User: The target is a WYL domain-containing protein from Bacillota.
Target sequence: MLRVSNQKDNNDDIKIKRLYADDVGICGKVIIIQNAMNKNVNVKIRYNSKQEILNKEIPPVKIVKFIDKNLFYLISIENGELAYYRINRIIDIKLTKTKSIVSDEDLKLLDIFDYGYHICNRH
Starting minibinder: LSFMQQVKEMAKQLSPSDRVVMNLMLKELFKAMAKVFKAAAAEEGDGYDPEELKEDMRQMMKNFLKELKDFMERVKANQ

The two are predicted to dock like this:
Amino acid sequence: MLRVSNQKDNNDDIKIKRLYADDVGICGKVIIIQNAMNKNVNVKIRYNSKQEILNKEIPPVKIVKFIDKNLFYLISIENGELAYYRINRIIDIKLTKTKSIVSDEDLKLLDIFDYGYHICNRH
Amino acid sequence: LSFMQQVKEMAKQLSPSDRVVMNLMLKELFKAMAKVFKAAAAEEGDGYDPEELKEDMRQMMKNFLKELKDFMERVKANQ
Repeated sequence: MLRVSNQKDNNDDIKIKRLYADDVGICGKVIIIQNAMNKNVNVKIRYNSKQEILNKEIPPVKIVKFIDKNLFYLISIENGELAYYRINRIIDIKLTKTKSIVSDEDLKLLDIFDYGYHICNRH
Repeated sequence: LSFMQQVKEMAKQLSPSDRVVMNLMLKELFKAMAKVFKAAAAEEGDGYDPEELKEDMRQMMKNFLKELKDFMERVKANQ
């Protein structure tokens, strides 16, 4: 069992109070993303897609974790559409000073993540 | 215009009661998109390609706009 502080976090997109141990690389990236979202600034990522390495500056809008798996997604909204980045495929990530510009209308797309992303353990 | 901006502009042309119907249609779209994301994103191994997922979502949103247009034309025809 992880020695997680039991501070209540009502963010169902991340049911992680703190990342421990085996996910140190992911933990560091999550912290950078959270800082960027708190400051409302873009991040620059180098991302390993299946076809190529992408270099992008994106507005981070949400982190989604599948409870039953070690899968973390950085969610962005780019040109009015959701974009999805597996955090374990982010090669590196940096804060920028560029303000994230995403309209209130487009942020409503995040409502898709309100339908409970619970992945049951399968045996 | 983005998808949500297009929905907003179309909604302005609807009565309050017709907006309730549109909002139910939109809720059903979001439920469907949530299921697609859940199935694709939880795939074991390398999982679903995020760009393929993005294209699937785009197609669902395009289909919704067509359905919403059809709904608006039916409402207009009944006035």

Reply: Every structure and every change in binding discussed here comes from prediction, not measurement.

User: Evaluate the binder swap Phe37 to Gln: better binder, worse binder, or equivalent?

Reply: A far worse binder, by prediction. Phe37, on the second helix, nestles among the target's Val64, Phe66, Tyr84 and Phe113. With Gln, the binder cannot be placed reliably, so the new contacts are unknown. A polar amide probably makes a poor substitute for a ring in such greasy surroundings. The starting design remains the running best.

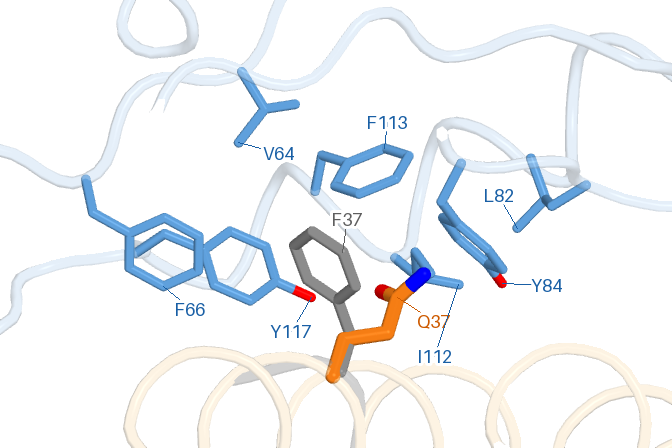
Phe37 to Gln, overlaid on the earlier pose near Val64, Phe66, Tyr84 and Phe113, with the old side chain gray, the new one orange and target residues blue. Dashes in these pictures mark polar contacts in a single prediction; only those that persist from model to model count as bonds in the text.

User: I'm curious whether Phe3 to Leu leaves the target bound more firmly than the running best does.

Reply: No, less firmly, the prediction says. Phe3, on the first helix, grazes the target's Gly80 and Leu109, while Leu grazes only Leu109. The binder's Lys54 also comes near the target's similarly charged Lys56. These small changes do not clearly explain the loss.

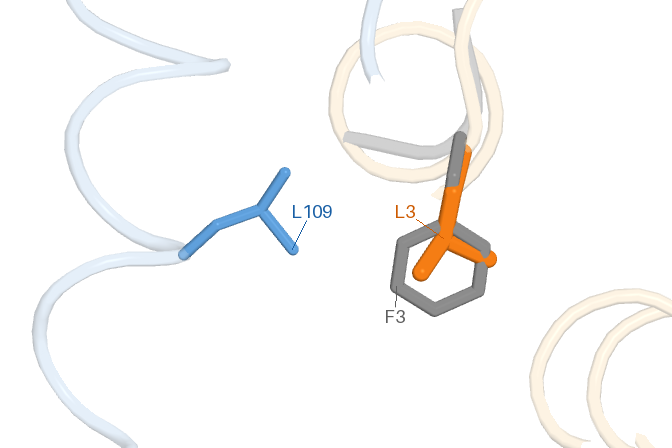
Phe3 to Leu, with the target's Leu109.

User: If Ala42 to Glu were the only difference from the running best, would binding remain the same?

Reply: Yes, it is expected to remain about the same. At the end of the second helix, Glu keeps Ala's contact with the target's Phe66 but loses the backbone hydrogen bond to Lys69. The binder's Glu43 loses its backbone bond to Arg86, its Asp46 gains a salt bridge with Arg89, and its Lys54 approaches Lys56. Gains and losses may cancel, and Ala stays.

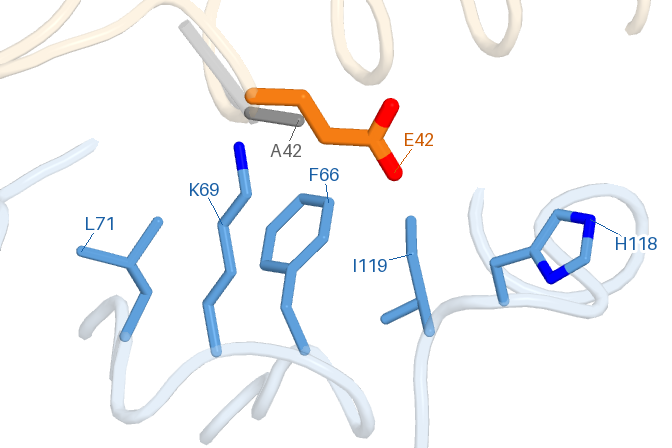
Ala42 to Glu, with the target's Phe66, Lys69 and Leu71.

User: Is this binder improved by Met57 to Ile?

Reply: It appears not; predicted binding worsens. Met57 reaches from the third helix to the target's Tyr84, whereas Ile makes no lasting contact. The binder's Asp46 picks up Lys50, but its Glu43 loses the bond to Arg86. The shorter, branched side chain probably cannot match methionine's flexible reach.

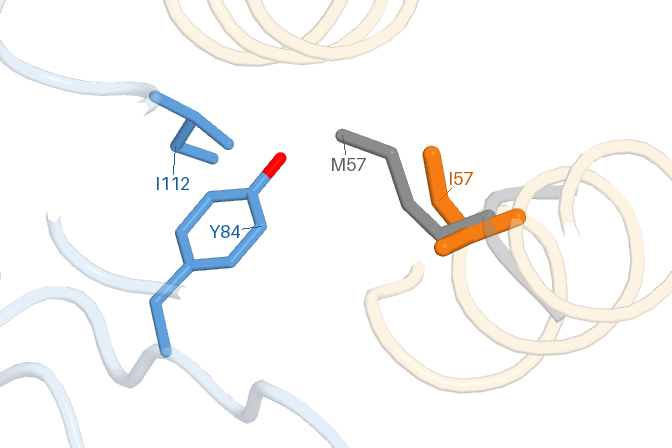
Met57 to Ile, with the target's Tyr84 and Ile112.

User: What happens to binding of the target when the binder carries Pro50 to Val?

Reply: Predicted binding stays about level. Pro50, at the start of the third helix, rests against the target's Tyr84. Val meets Tyr47 and Tyr85 instead, and the binder's Lys54 again nears Lys56. One small nonpolar contact seems about as useful as another here, so Pro is retained.

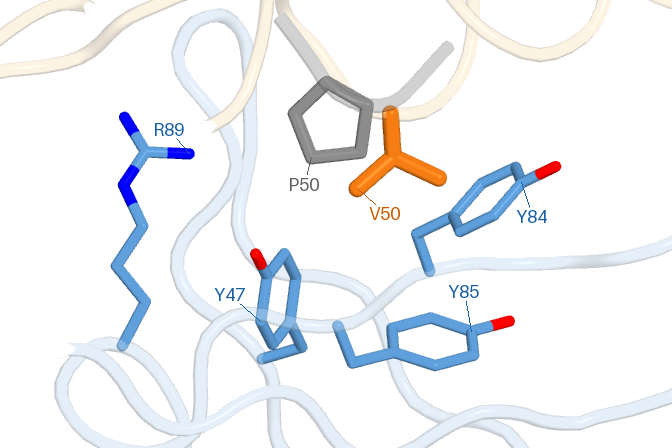
Pro50 to Val, with the target's Tyr47, Tyr84 and Tyr85.

User: Evaluate Gly45 to Phe: better, worse, or equivalent?

Reply: A worse binder, as modelled. Gly45, in the loop between the second and third helices, hydrogen-bonds through its backbone to the target's Arg86. Phe finds no stable partner, and the backbone bonds from the binder's Ala41 to Tyr73 and Ala42 to Lys69 disappear too. Glycine may permit a loop shape that a bulky residue disturbs.

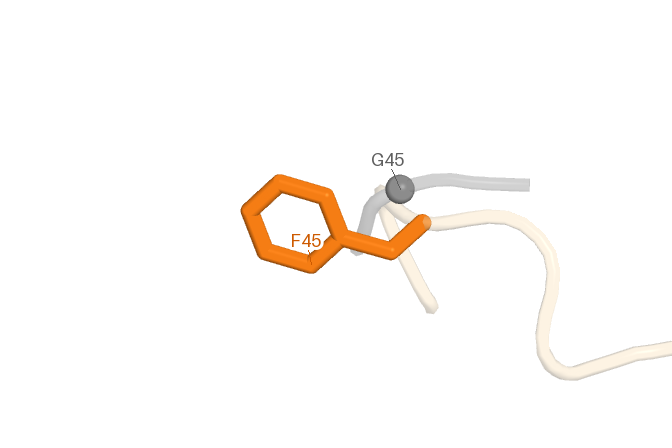
Gly45 to Phe, with no target residue close enough to be drawn.

User: I'd appreciate your insight on Ala34 to Gly. Is the target held more firmly than by the running best?

Reply: Yes, more firmly, according to the prediction. Ala34, on the second helix, lies against the target's Tyr115. Gly gives up that contact and makes a backbone hydrogen bond to Tyr117. Glycine usually destabilizes a helix, but removing the methyl group may let the target's tyrosine approach the backbone. This variant becomes the running best.

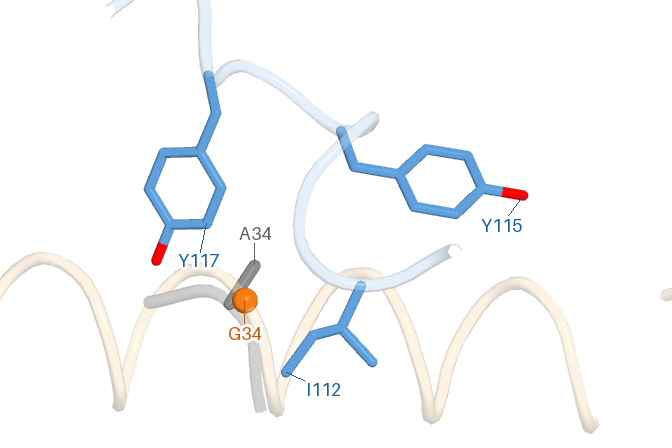
Ala34 to Gly, with the target's Ile112, Tyr115 and Tyr117.

User: If Phe37 to Val were the only difference from this new running best, would binding remain the same?

Reply: No, it is predicted to fall sharply. Phe37 now touches the target's Val64, Phe66, Tyr73, Tyr84, Phe113 and Tyr117, while Val reaches only Phe66 and Tyr84. The binder's Ala41 loses its bond to Tyr73, and its Ala42 parts from Phe66 and Lys69. Being hydrophobic is evidently not enough: Val looks too small for this pocket.

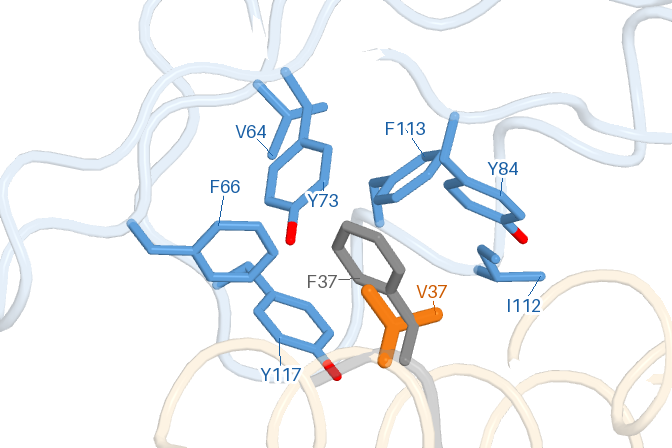
Phe37 to Val, with the target's Val64, Phe66, Tyr84 and Phe113.

User: Is the binder improved by Gln5 to Leu?

Reply: It appears not; computed binding hardly changes. Gln5, on the first helix, only brushes the target's Ser103, and Leu leans on Glu105 instead. A nonpolar side chain probably gains little beside a charged one, and the swap is not kept.

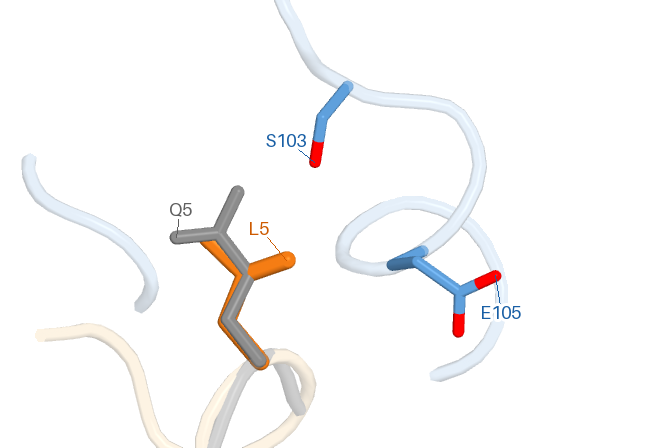
Gln5 to Leu, with the target's Ser103 and Glu105.

User: What happens to binding when the binder carries Lys27 to Asn?

Reply: It probably stays level, going by the prediction. Lys27, on the second helix, lies along the target's Tyr115, and the shorter Asn loses touch. The binder's Glu44 also leaves Leu71, and its Gly45 loses the bond to Arg86. These contacts seem dispensable here, but with nothing gained, Lys stays.

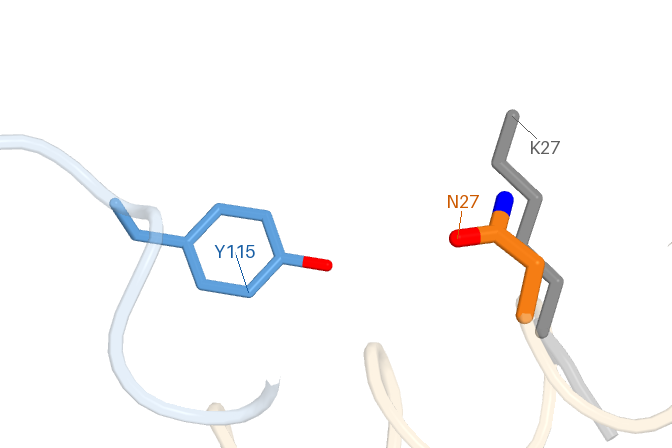
Lys27 to Asn, with the target's Tyr115.

User: Evaluate Asp46 to Glu: better, worse, or equivalent?

Reply: About equivalent, by prediction. The loop residue Asp46 sits against the target's Lys50. Glu only skims Lys50 and Arg89, and the binder's Phe37 loses contact with Tyr117. Keeping a negative charge near these basic residues may matter more than side-chain length. The running best is unchanged.

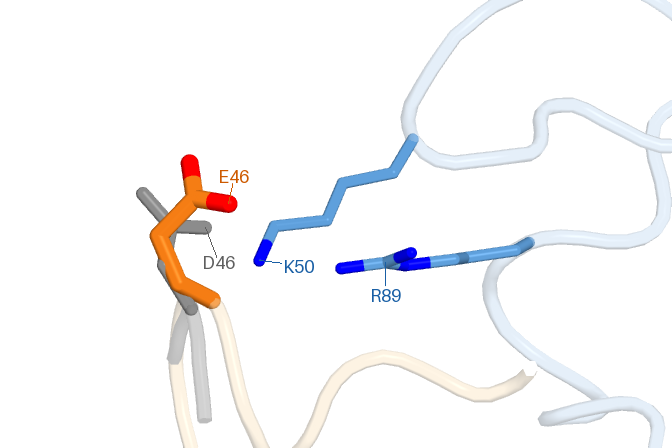
Asp46 to Glu, with the target's Lys50 and Arg89.

User: I'm curious whether Phe37 to Met gives a firmer hold on the target than the running best has.

Reply: No, the predicted hold is much weaker. Met still reaches the target's Phe66, Tyr84, Phe113 and Tyr117, even adding a backbone hydrogen bond to Tyr117, but misses Val64 and Tyr73. The binder's Ala41 and Glu43 lose their backbone bonds, and its Ala42 leaves Phe66. Taken with Gln and Val, this suggests the pocket needs a broad, rigid aromatic ring.

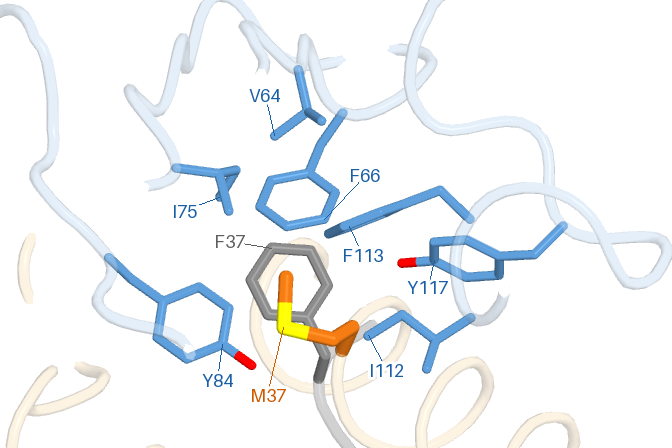
Phe37 to Met, with the target's Val64, Phe66, Tyr84, Phe113 and Tyr117.

User: If Met57 to Tyr were the only difference from the running best, would binding remain the same?

Reply: No, it is expected to decrease. Tyr keeps Met's contact with the target's Tyr84, hydrogen-bonds to it and also reaches Leu82, while the binder's Asp46 meets Arg89. However, the binder's Phe37 loses Tyr117, its Ala41 loses the bond to Tyr73, and its Ala42 loses Phe66. The ring may nudge the second helix out of place. Since Ile also fares worse, a slender, flexible side chain seems to fit best.

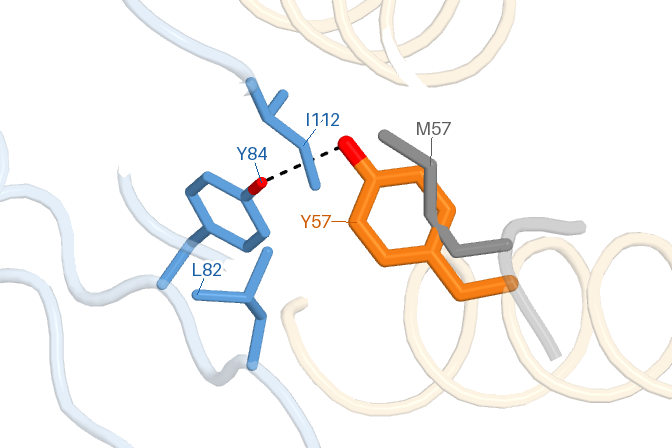
Met57 to Tyr, with the target's Leu82 and Tyr84.

User: Is the binder improved by Ala41 to Val?

Reply: It appears not; modelled binding worsens. Ala41, late in the second helix, fits against the target's Phe66 and Tyr73. Val touches both but loses the backbone hydrogen bond to Tyr73. In the following loop, the binder's Glu43 lets go of Arg86, and its Glu44 of Lys69 and Leu71. The extra bulk probably holds this stretch away from the target.

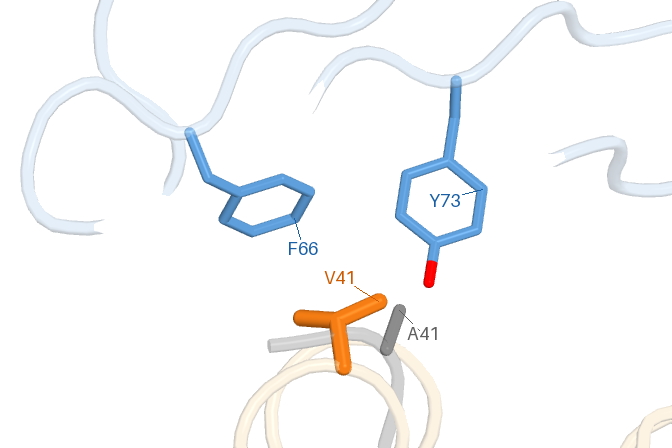
Ala41 to Val, with the target's Phe66 and Tyr73.

User: What happens to binding when the binder carries Tyr48 to Phe?

Reply: Binding is predicted to improve. Tyr48, in the same loop, has no consistent contact with the target, whereas Phe settles against Tyr73 and Arg86. Without its hydroxyl, which is costly to bury unpaired, the ring may tuck in more easily beside the tyrosine and arginine. This variant, which also carries Gly34, is now the running best.

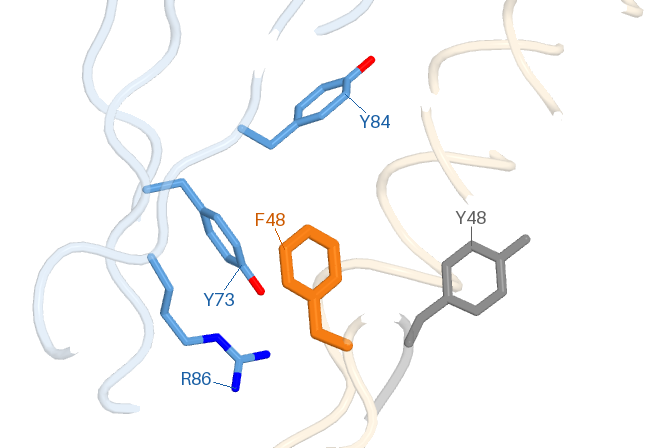
Tyr48 to Phe, with the target's Tyr73, Tyr84 and Arg86.

User: Evaluate Glu44 to Phe: better, worse, or equivalent?

Reply: A far worse binder, as computed. The loop residue Glu44 lies against the target's Lys69, and Phe finds no lasting partner. The binder's Asp46 gains a salt bridge with Arg86, but its Glu43 and Phe48 both lose that arginine. Replacing an acid with a large ring probably rearranges the loop and weakens its attraction to this basic patch.

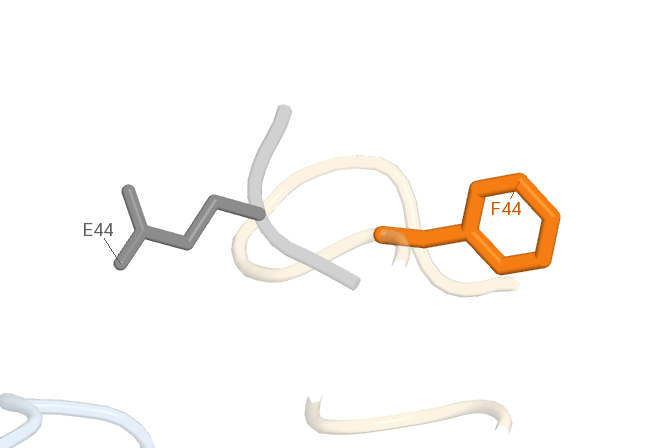
Glu44 to Phe, with the old binder overlaid on the new pose and no target residue close enough to be drawn.

User: I'd value your view on whether Asp46 to Gln leaves the target bound more firmly than the running best does.

Reply: No, less firmly, the prediction indicates. In the running best, Asp46 forms a salt bridge with the target's Arg89. Neutral Gln makes no persistent contact, and the binder's Glu44 loses Lys69 while its Phe48 loses Arg86. Glu was tolerated here in an earlier design, which points to the negative charge as the useful feature.

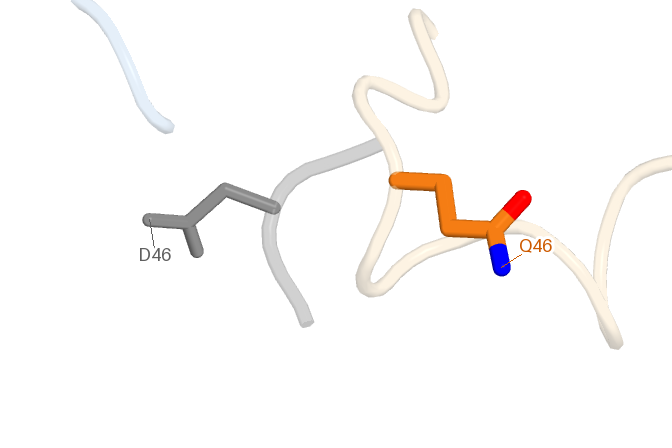
Asp46 to Gln, with the old binder overlaid on the new pose and no target residue close enough to be drawn.

User: If Ala42 to Glu were the only difference from the current running best, would binding remain the same?

Reply: Yes, it is again expected to stay about the same. Glu keeps the contact with the target's Phe66 and trades Ala's backbone hydrogen bond to Lys69 for a salt bridge with that lysine. The exchange appears roughly even, so Ala remains.

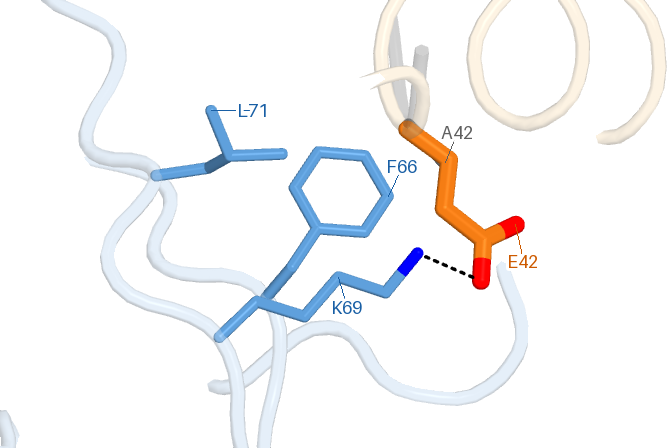
Ala42 to Glu, with the target's Phe66, Lys69 and Leu71.

User: Is the binder improved by Met4 to Val?

Reply: It appears not; predicted binding worsens. Met4, on the first helix, stretches across the target's Glu105, Asp106, Lys108 and Leu109. Val keeps only Glu105 and Leu109, and a new contact between the binder's Asp49 and the target's Lys50 does not compensate. Methionine's length probably lets it cover more of this target helix.

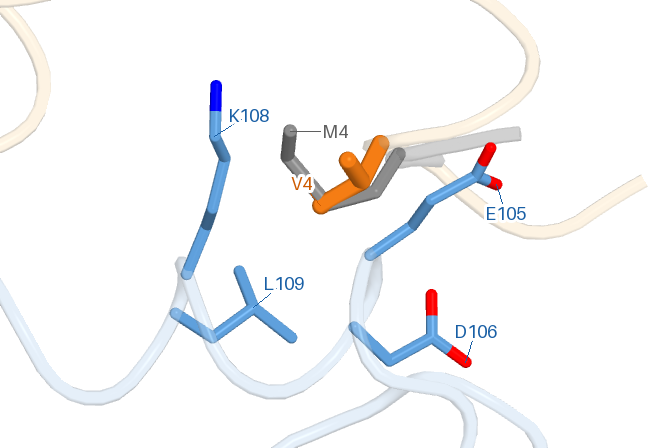
Met4 to Val, with the target's Glu105, Asp106, Lys108 and Leu109.

User: Which design comes out best overall?

Reply: The one carrying Ala34 to Gly and Tyr48 to Phe, which is predicted to bind far better than the start, with a confidently modelled interface.
Final sequence: LSFMQQVKEMAKQLSPSDRVVMNLMLKELFKAMGKVFKAAAAEEGDGFDPEELKEDMRQMMKNFLKELKDFMERVKANQ

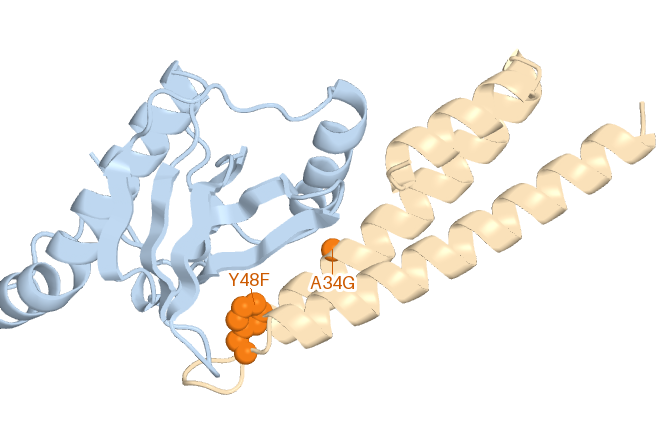
The final complex, with the target pale blue, the binder pale orange and the side chains that differ from the start as orange spheres.

User: What does this target want from a binder?

Reply: Above all, the predictions favor Phe at binder position 37, filling the pocket formed by the target's Val64, Phe66, Tyr84 and Phe113. Nearby they favor small residues: Gly at 34, although its hydrogen bond to Tyr117 does not persist in the final model, and Ala at 41, against Phe66 and Tyr73.

In the binder's loop, they favor Glu44 and an acid at 46, facing the target's Lys69 and Arg89, along with Gly45 and with Phe48 against Tyr73 and Arg86. On the flanking helices they prefer Met4, Phe3 and Met57, though Met57 no longer makes steady target contact in the final model. The binder's Phe30 against Leu109 and Ile112, and its salt bridges from Lys8 to Glu105 and Arg58 to Glu81, also contribute contacts but are untested. Positions 5, 27, 42 and 50 tolerate the swaps tried.

The predictions argue against polar, small or flexible replacements for Phe37, branched side chains at 4, 41 or 57, bulky rings at 44, 45 or 57, and removing the charge at 46.